Interviewer: How does an antibody grip a surface where charged side chains lie among hydrophobic ones, across both helix and strand? That is the problem at this site on the iron-only hydrogenase system regulator from Bacillota.

The target sequence is: MAETVIMGIKIGHREEDALKVQKLLTEHGCIIKTRLGLHAAPEVANACSSIGLVLLEFFEDKADEIKKLEDELGKIESVSVSKMSL

The starting antibody Fv is: VH: EVQLLESGGGLVQPGGSLRLSCAASGFTLDDYDMSWVRQAPGKGLEWVSSIYVEIGYSYYADSVKGRFTISRDNSKNTLYLQMNSLRAEDTAVYYCAREPGGVNVGGGGLDVWGQGTTVTVSS VL: QAVLTQPASLSASPGASASLTCTLRSGFNVGDDLIYWYQQKPGSPPQYLLRYLSDSSKQQGSGVPSRFSGSKDASANAGILLISGLQSEDEADYYCMIFDDIGWVFGGGTKLTVL

This is the structural model for those sequences.
Amino acid sequence: MAETVIMGIKIGHREEDALKVQKLLTEHGCIIKTRLGLHAAPEVANACSSIGLVLLEFFEDKADEIKKLEDELGKIESVSVSKMSL
Amino acid sequence: EVQLLESGGGLVQPGGSLRLSCAASGFTLDDYDMSWVRQAPGKGLEWVSSIYVEIGYSYYADSVKGRFTISRDNSKNTLYLQMNSLRAEDTAVYYCAREPGGVNVGGGGLDVWGQGTTVTVSS
Amino acid sequence: QAVLTQPASLSASPGASASLTCTLRSGFNVGDDLIYWYQQKPGSPPQYLLRYLSDSSKQQGSGVPSRFSGSKDASANAGILLISGLQSEDEADYYCMIFDDIGWVFGGGTKLTVL
């Protein structure tokens, strides 16, 4: 059974870092099966709610490129990345 | 069938405002990243603004930042470009365009374009 | 300096090949960027042709003939759109595009004339 890999990307409230994430998602788009954005009410009058979360599901047998994407995301200052295999 | 239809262009004086609309059909607008691109008469393509669903931010070319606002109304499946403090150099055909995104990601780029709407800024 | 530079015009004969270049400004490395190509005919919106990062990471637009292909010239820091077997309908304006630190950026466009 091929593993399903899910990646969580937590983005701080820095606009320029979010755009760097978007560029990487675009560049690796061929391995990404599903993208979802989850937002805690960022427009609410609460500065703590400006953090974005992006979830990715990848196509099978892409471990090398997924690792490359993970490493590239990890270089972005306000970005945290974690993955799991199912 | 996937389609984009721009409207709201017209003749306006410098300093004026216009709101462009881009009605989407055949897909749910909120599932896709969207952009506005303009083309001045006899000139090339110029990116104006994008709105990204997953990261939740909107971005603008330096030439329009502070004057233009991109937004969407998901209940009407419509993208907007609010243009304030218009200048002669904003005269162009304005296109809306869709990126692949949402549930069925296949890679970036501007793969679906509308026919454009013309904005003329003149005294 | 413009981020992407394209020659303003290019002419080629029917049946020949045309190489359209898209040169990235100093400070960009063409090997790192996904290069998008668009065709535009008079009175019409642009049409997506293809994108190219590498031979293992590329995509042809829906319905775009295989005689359109992408490549890169690393020594020139340039993306290349190759059109082989030129036909009269290939006469058009051609734009390259990348995603930079601000958003999308287009080249100035090349007018291809087929004579």
């Amino acid at each position: 059974m091929a593993e399903t890999v899910i990646m969580g990307i937590k983005i701080g409230h820095r606009e320029e870092d979010a755009l760097k994430v978007q560029k990487l998602l675009t560049e690796h788009g061929c391995i990404i099966k599903t993208r979802l954005g989850l937002h805690a009410a960022p427009e609410v009058a609460n500065a703590c709610s400006s953090i974005g979360l992006v979830l990715l599901e990848f196509f099978e047998d892409k471990a090398d490129e997924i690792k490359k994407l993970e490493d590239e995301l990890g270089k972005i200052e306000s970005v945290s990345v974690s993955k799991m295999s199912l | 069938e996937v389609q984009l239809l721009e409207s709201g262009g017209g003749l306006v004086q410098p300093g004026g405002s216009l709101r462009l609309s881009c009605a989407a059909s055949g897909f749910t607008l909120d599932d896709y990243d969207m952009s506005w691109v303009r083309q001045a008469p006899g000139k090339g393509l110029e990116w104006v603004s994008s709105i990204y669903v997953e990261i939740g931010y909107s971005y603008y070319a330096d030439s329009v930042k502070g004057r233009f606002t991109i937004s969407r109304d998901n209940s009407k499946n419509t993208l907007y470009l609010q243009m304030n403090s218009l200048r002669a150099e904003d005269t162009a055909v304005y296109y809306c365009a869709r990126e692949p995104g949402g549930v069925n990601v296949g890679g970036g780029g501007l793969d679906v374009w509308g026919q454009g709407t013309t904005v003329t800024v003149s005294s | 300096q413009a981020v992407l530079t394209q020659p303003a015009s290019l002419s080629a004969s029917p049946g020949a090949s045309a190489s359209l270049t898209c040169t990235l400004r100093s400070g960009f490395n063409v090997g790192d960027d996904l290069i998008y190509w668009y065709q535009q005919k008079p009175g019409s919106p642009p049409q997506y042709l293809l994108r190219y990062l590498s031979d293992s990471s590329k995509q042809q637009g829906s319905g775009v003939p295989s005689r359109f292909s992408g490549s890169k010239d690393a020594s020139a820091n340039a993306g290349i759109l190759l059109i082989s077997g030129l036909q009269s309908e290939d006469e058009a304006d051609y734009y390259c595009m990348i995603f930079d630190d601000i958003g999308w950026v287009f080249g100035g466009g090349t007018k291809l004339t087929v004579l």

Designer: All structures and binding effects here are computed by a model, not measured. Numbering is sequential along each chain; H: and L: mark the antibody's heavy and light chains, and unprefixed residues are the target's.

At the start, CDR-H2 spans the helical face from Glu15 to Gln22 and the strand around Arg35, which forms salt bridges with H:Asp33 and H:Glu54. CDR-H3 also reaches Arg35, while the light chain meets Leu19, Gln22, Lys23 and Glu27.

Interviewer: What happens with H:I55V/L:G103S?

Designer: Predicted affinity is much lower. In CDR-H2, H:Ile55 rests against Ile11, Ala18 and Gln22, while L:Gly103 in CDR-L3 grazes Leu19. The variant cannot be placed reliably. Valine may be too short, or serine may disturb the light-chain loop. The starting sequence remains the working design.

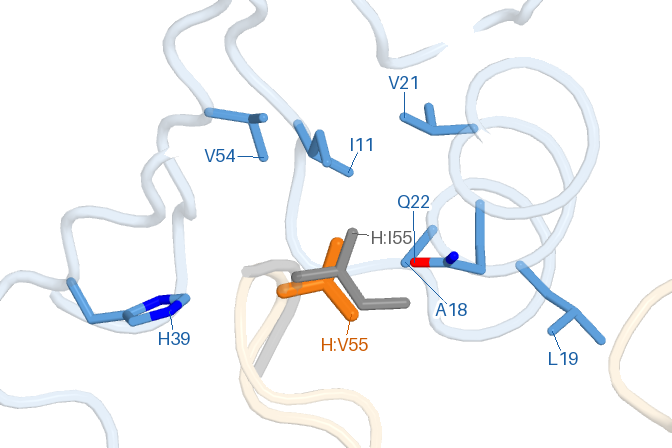
H:I55V laid onto the earlier pose, with the old side chain gray, the new one orange and target residues, including Ile11, Ala18 and Gln22, blue. The close-ups each come from a single predicted structure, whose polar contacts are dashed; the discussion ignores those that don't recur across predictions.

Interviewer: And H:V105Y/L:L34R?

Designer: The pair is predicted to be tolerated, without gain, and is not kept. H:Val105 in CDR-H3 lies against Ile32 and Arg35, whereas the larger tyrosine only skims Gly29 and Ile32. In CDR-L1, arginine trades leucine's packing against Glu27 for a hydrogen bond to its backbone, and elsewhere L:Asp101 gains a salt bridge to Lys23. Gains and losses may cancel.

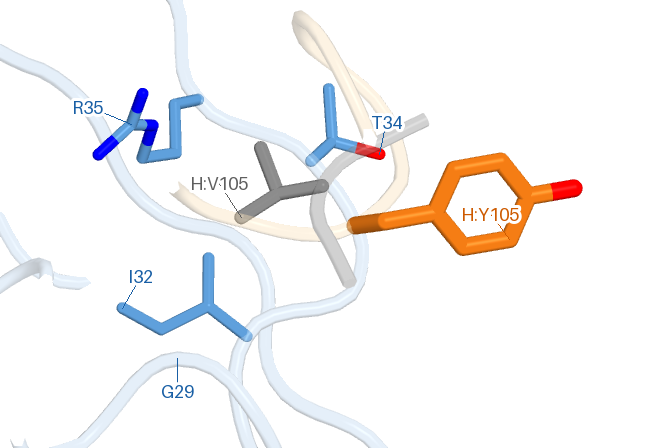
H:V105Y beside Gly29, Ile32 and Arg35.

Interviewer: How does H:Y59L/H:G102Q fare?

Designer: It is far less likely to bind, by the model, and is dropped. H:Tyr59 in CDR-H2 packs against Glu15 and Leu19 and hydrogen-bonds to their backbone, while H:Gly102 in CDR-H3 brushes Thr34 and Arg35. No dependable pose emerges afterward. Leucine lacks tyrosine's ring and hydroxyl, and glutamine needs more room than glycine, so either could be responsible.

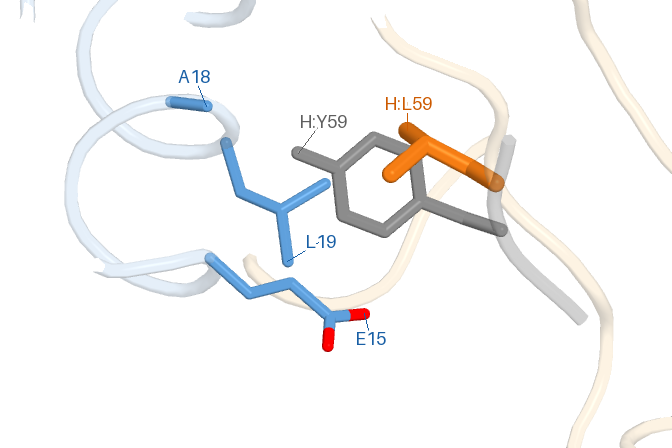
H:Y59L with Glu15, Ala18 and Leu19.

Interviewer: What about H:Y52F/H:V105A?

Designer: This is predicted to bind better and becomes the working design. In CDR-H2, H:Phe52 lies against Gln22 as tyrosine did, suggesting that the hydroxyl is dispensable. H:Ala105 gives up valine's packing with Ile32 and Arg35 and just reaches Gly29. These contacts do not explain the gain, and neither substitution can be credited alone.

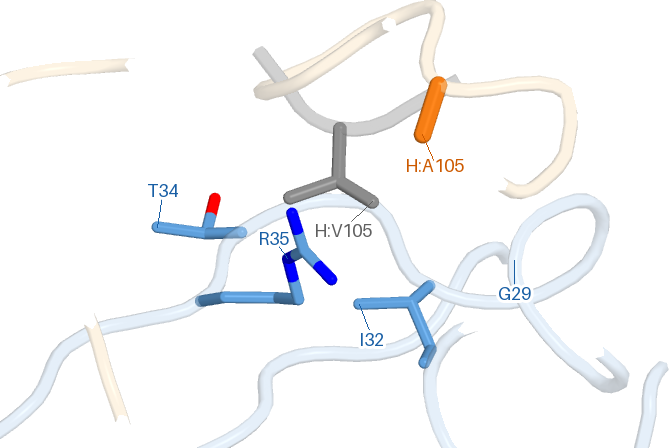
H:V105A near Gly29, Ile32 and Arg35.

Interviewer: What does H:E54I do?

Designer: It raises predicted affinity and is carried forward. The CDR-H2 glutamate packs against Arg35, Leu36, Gly37 and Val54, with a salt bridge to Arg35. Isoleucine keeps the packing except at Gly37, and a backbone hydrogen bond to His39 persists. The salt bridge goes, as do the one from H:Asp33 and the packing of H:Ile55 with Ile11 and L:Trp104 with Thr26.

A plausible reading is that Leu36, Val54 and the aliphatic stem of Arg35 form a largely nonpolar patch. Stripping water from a carboxylate there may cost more than its salt bridge repays.

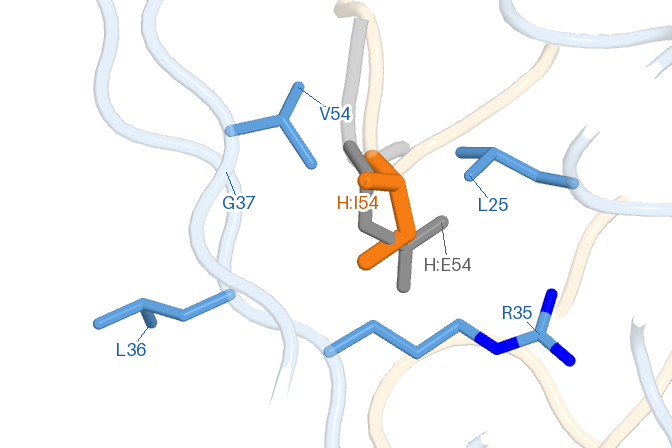
H:E54I against Arg35, Leu36, Gly37 and Val54.

Interviewer: What comes of L:S57R/L:D101G?

Designer: The pair is predicted to be severely damaging, so the working design stands. L:Ser57 in CDR-L2 has no consistent target contact, and L:Asp101 in CDR-L3 only brushes Leu19. With no trustworthy pose for the variant, the contacts leave the loss unexplained. Altered charge or a looser loop might contribute.

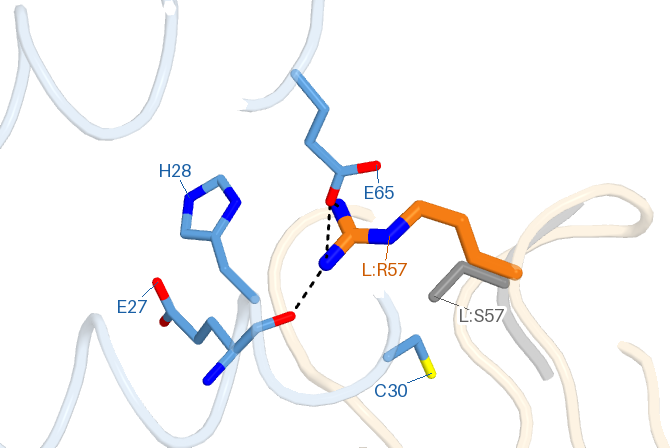
L:S57R with Glu27, His28, Cys30 and Glu65.

Interviewer: And L:F99L/L:D101L?

Designer: Predicted affinity is about the same, and neither substitution is retained. L:Phe99 in CDR-L3 covers Leu19, Gln22 and Lys23. Leucine lets go of Leu19 but keeps the others, with a backbone hydrogen bond to Lys23. L:Leu101 settles against Lys20, H:Phe52 picks up Leu19, and H:Ile55 regains Ile11. The packing seems to be redistributed without net benefit.

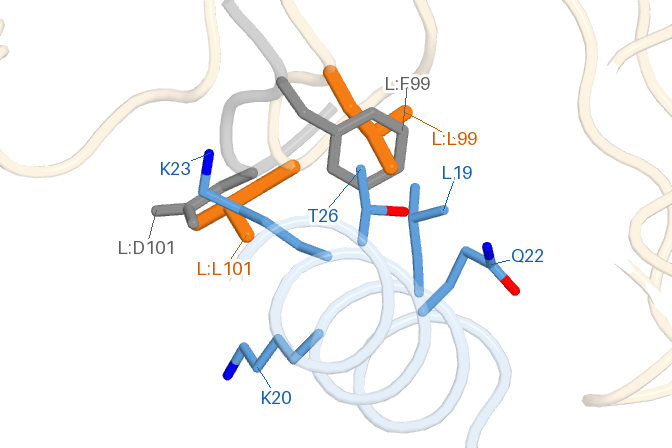
L:F99L/L:D101L along Leu19, Lys20, Gln22 and Lys23.

Interviewer: How about H:I55A/L:D101T?

Designer: That design is predicted to bind far worse and is set aside. Beforehand, H:Ile55 sits against Ala18 and Gln22, and L:Asp101 hardly meets Leu19; afterward, the model finds no convincing arrangement. Both valine and alanine at H:55 accompany large losses, which suggests that isoleucine's bulk matters, although each comes with a light-chain substitution.

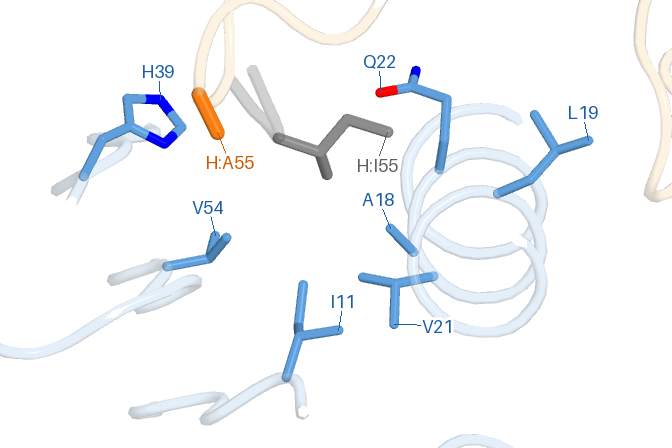
H:I55A laid onto the earlier pose, near Ile11, Ala18 and Gln22.

Interviewer: What is the result of L:D33N/L:G103Y?

Designer: By the model, binding is much less likely, and the pair is discarded. L:Asp33 in CDR-L1 forms a salt bridge with Lys23, though it also lies near the like-charged Glu27. Asparagine would remove both the attraction and the repulsion, while tyrosine adds a large ring where L:Gly103 grazes Leu19. The new pose is uncertain, so lost charge pairing and crowding are both possibilities.

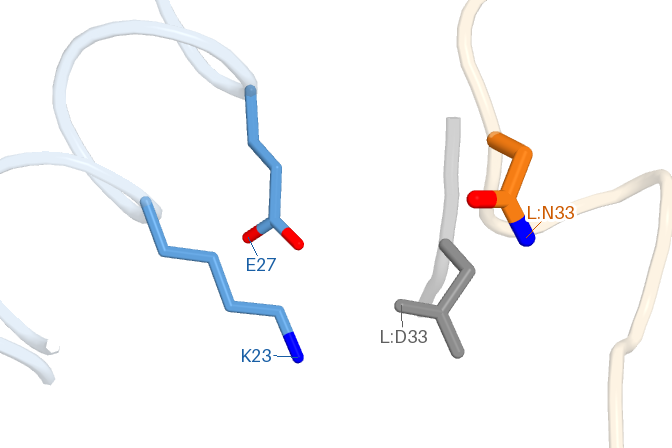
L:D33N with Lys23 and Glu27.

Interviewer: What about L:F99S/L:I102Y?

Designer: Predicted affinity falls, leaving the working design unchanged. Serine keeps only a faint contact with Lys23, where phenylalanine covers Leu19, Gln22 and Lys23. Nearby in CDR-L3, L:102 skims Leu19 as either isoleucine or tyrosine. H:Asp33 gains a hydrogen bond to Gln22, H:Phe52 meets Leu19 and L:Leu34 meets Glu27, apparently without compensating. Given the tolerated leucine design, L:99 probably needs a sizable hydrophobic side chain, aromatic or not.

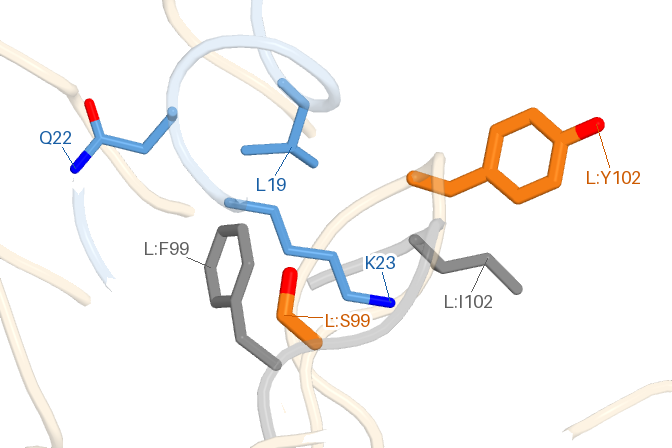
L:F99S/L:I102Y beside Leu19, Gln22 and Lys23.

Interviewer: And H:Y59N/L:L53Y?

Designer: It is predicted to bind worse and is not adopted. H:Asn59 still touches Leu19 but loses tyrosine's Glu15 packing and hydrogen bonds to the target backbone. In CDR-L2, L:Tyr53 just reaches Glu27, where leucine has no regular contact. H:Phe52 and H:Ile55 gain packing with Leu19, and H:Gly56 a backbone hydrogen bond to Arg14, but these may not replace what H:Tyr59 supplies.

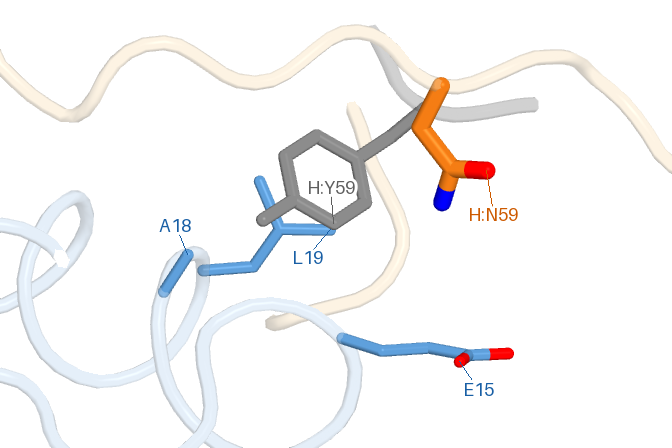
H:Y59N beside Glu15, Ala18 and Leu19.

Interviewer: How does H:I54E/H:G106S compare?

Designer: The model predicts it to be damaging, so H:Ile54 stays. The restored glutamate packs only against Arg35, losing Leu36, Val54 and the His39 hydrogen bond without recovering its salt bridge. In CDR-H3, serine loses glycine's light touch on Gly29 and Arg35. The result agrees with the earlier preference for isoleucine, though serine may contribute.

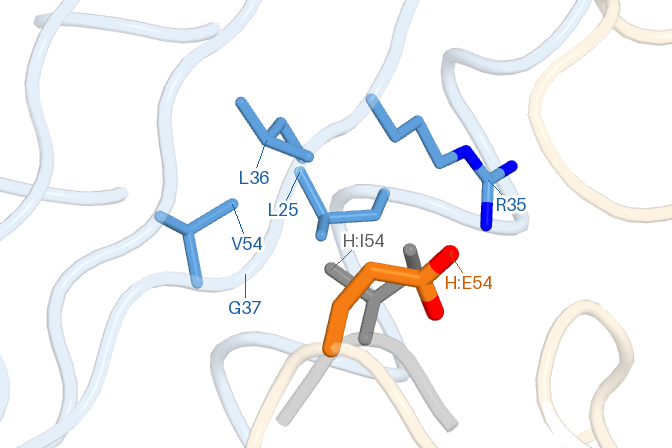
H:I54E with Arg35, Leu36 and Val54.

Interviewer: What happens with H:G56D/H:G106R?

Designer: Predicted affinity drops sharply, and both glycines stay. H:Gly56 in CDR-H2 scarcely meets His39, whereas aspartate packs against it and engages Arg14 through a salt bridge and a backbone hydrogen bond. H:Arg106 replaces glycine's faint contacts with glancing ones at Gly29, Cys30, Ile32 and Phe59. The contacts do not account for the loss. Perhaps these loops rely on glycine's backbone freedom.

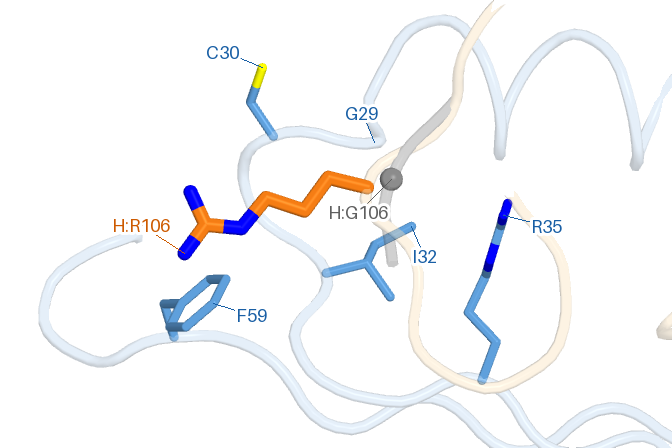
H:G106R among Gly29, Cys30, Ile32, Arg35 and Phe59.

Interviewer: And H:I54L/H:Y59W?

Designer: This design is predicted to bind much worse and is left behind. Leucine retains the packing with Arg35, Leu36 and Val54, but the His39 hydrogen bond disappears. Tryptophan still covers Glu15 and Leu19 without bonding to their backbone, and H:Ile55 exchanges Gln22 for Ile11 as H:Phe52 gains Leu19. Tyrosine's hydroxyl or isoleucine's branching may matter, but their effects cannot be separated.

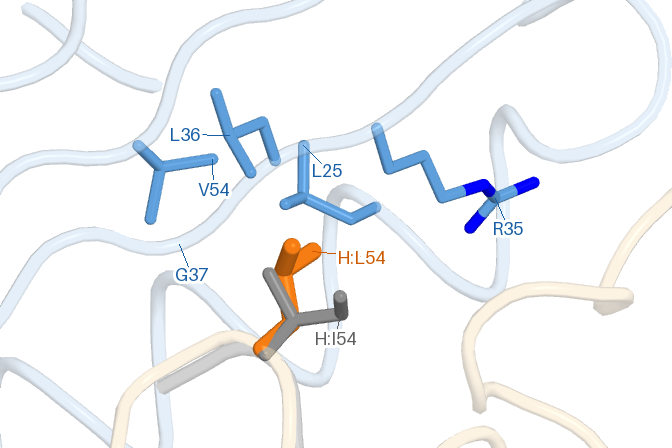
H:I54L against Arg35, Leu36 and Val54.

Interviewer: What does H:G107L/L:R51V do?

Designer: It is predicted to be advantageous and becomes the working design. H:Gly107 in CDR-H3 only brushes Thr26 and Gly29, whereas leucine packs against Cys30. The framework residue L:Arg51 grazes that same cysteine, while valine has no lasting target contact. H:Phe52 also gains Leu19, and L:Leu34 gains Glu27. Removing the long, charged arginine may make room for a nonpolar contact at Cys30, but neither substitution appears alone.

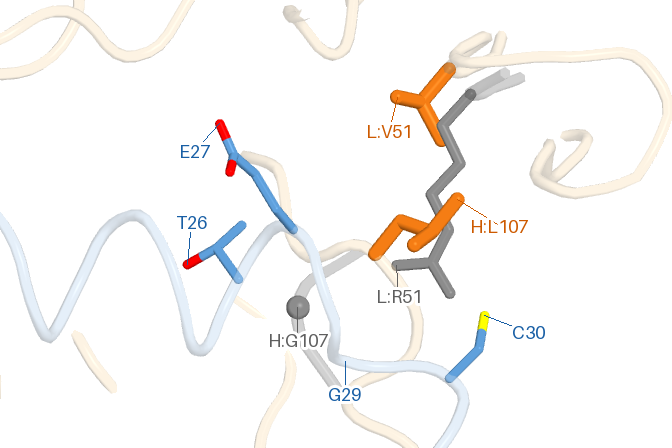
H:G107L/L:R51V near Thr26, Glu27, Gly29 and Cys30.

Interviewer: Which design is best overall?

Designer: The one carrying H:Y52F/H:E54I/H:V105A/H:G107L/L:R51V. Its predicted affinity is far higher than the starting design's, though confidence in its modelled interface is only moderate.

Its sequence is: VH: EVQLLESGGGLVQPGGSLRLSCAASGFTLDDYDMSWVRQAPGKGLEWVSSIFVIIGYSYYADSVKGRFTISRDNSKNTLYLQMNSLRAEDTAVYYCAREPGGVNAGLGGLDVWGQGTTVTVSS VL: QAVLTQPASLSASPGASASLTCTLRSGFNVGDDLIYWYQQKPGSPPQYLLVYLSDSSKQQGSGVPSRFSGSKDASANAGILLISGLQSEDEADYYCMIFDDIGWVFGGGTKLTVL

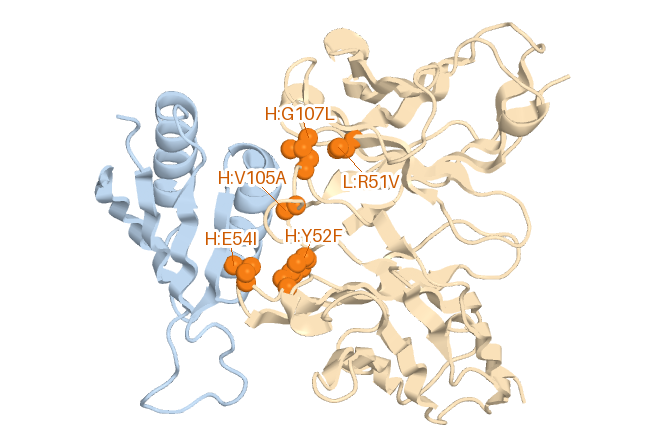
The whole final complex, with the target pale blue, the binder pale orange and side chains that differ from the start as orange spheres.

Interviewer: So what does this target want from a binder?

Designer: The predictions favor well-fitted nonpolar packing with selected polar contacts. The clearest evidence is at H:54, where isoleucine is preferred to glutamate against Arg35, Leu36 and Val54, even at the cost of salt bridges.

The rest is inferred from paired substitutions and modelled contacts. Along the helical face, the favored design has aromatic rings at H:Phe52 and H:Tyr57, the full bulk of H:Ile55 against Ala18 and Gln22, and H:Tyr59 both packing and hydrogen-bonding at Glu15 and Leu19. The light chain supplies a sizable hydrophobe at L:99, a negative charge at L:Asp33 for Lys23, and L:Leu34 against Thr26 and Glu27. At Cys30, the predictions favor H:Leu107 together with the smaller L:Val51.

They argue against shrinking H:Ile55, replacing H:Tyr59 or making L:99 small and polar. They also suggest caution in neutralizing L:Asp33 or replacing the glycines at H:56, H:102, H:106 and L:103, since each such design is predicted to bind worse, even when it gains contacts.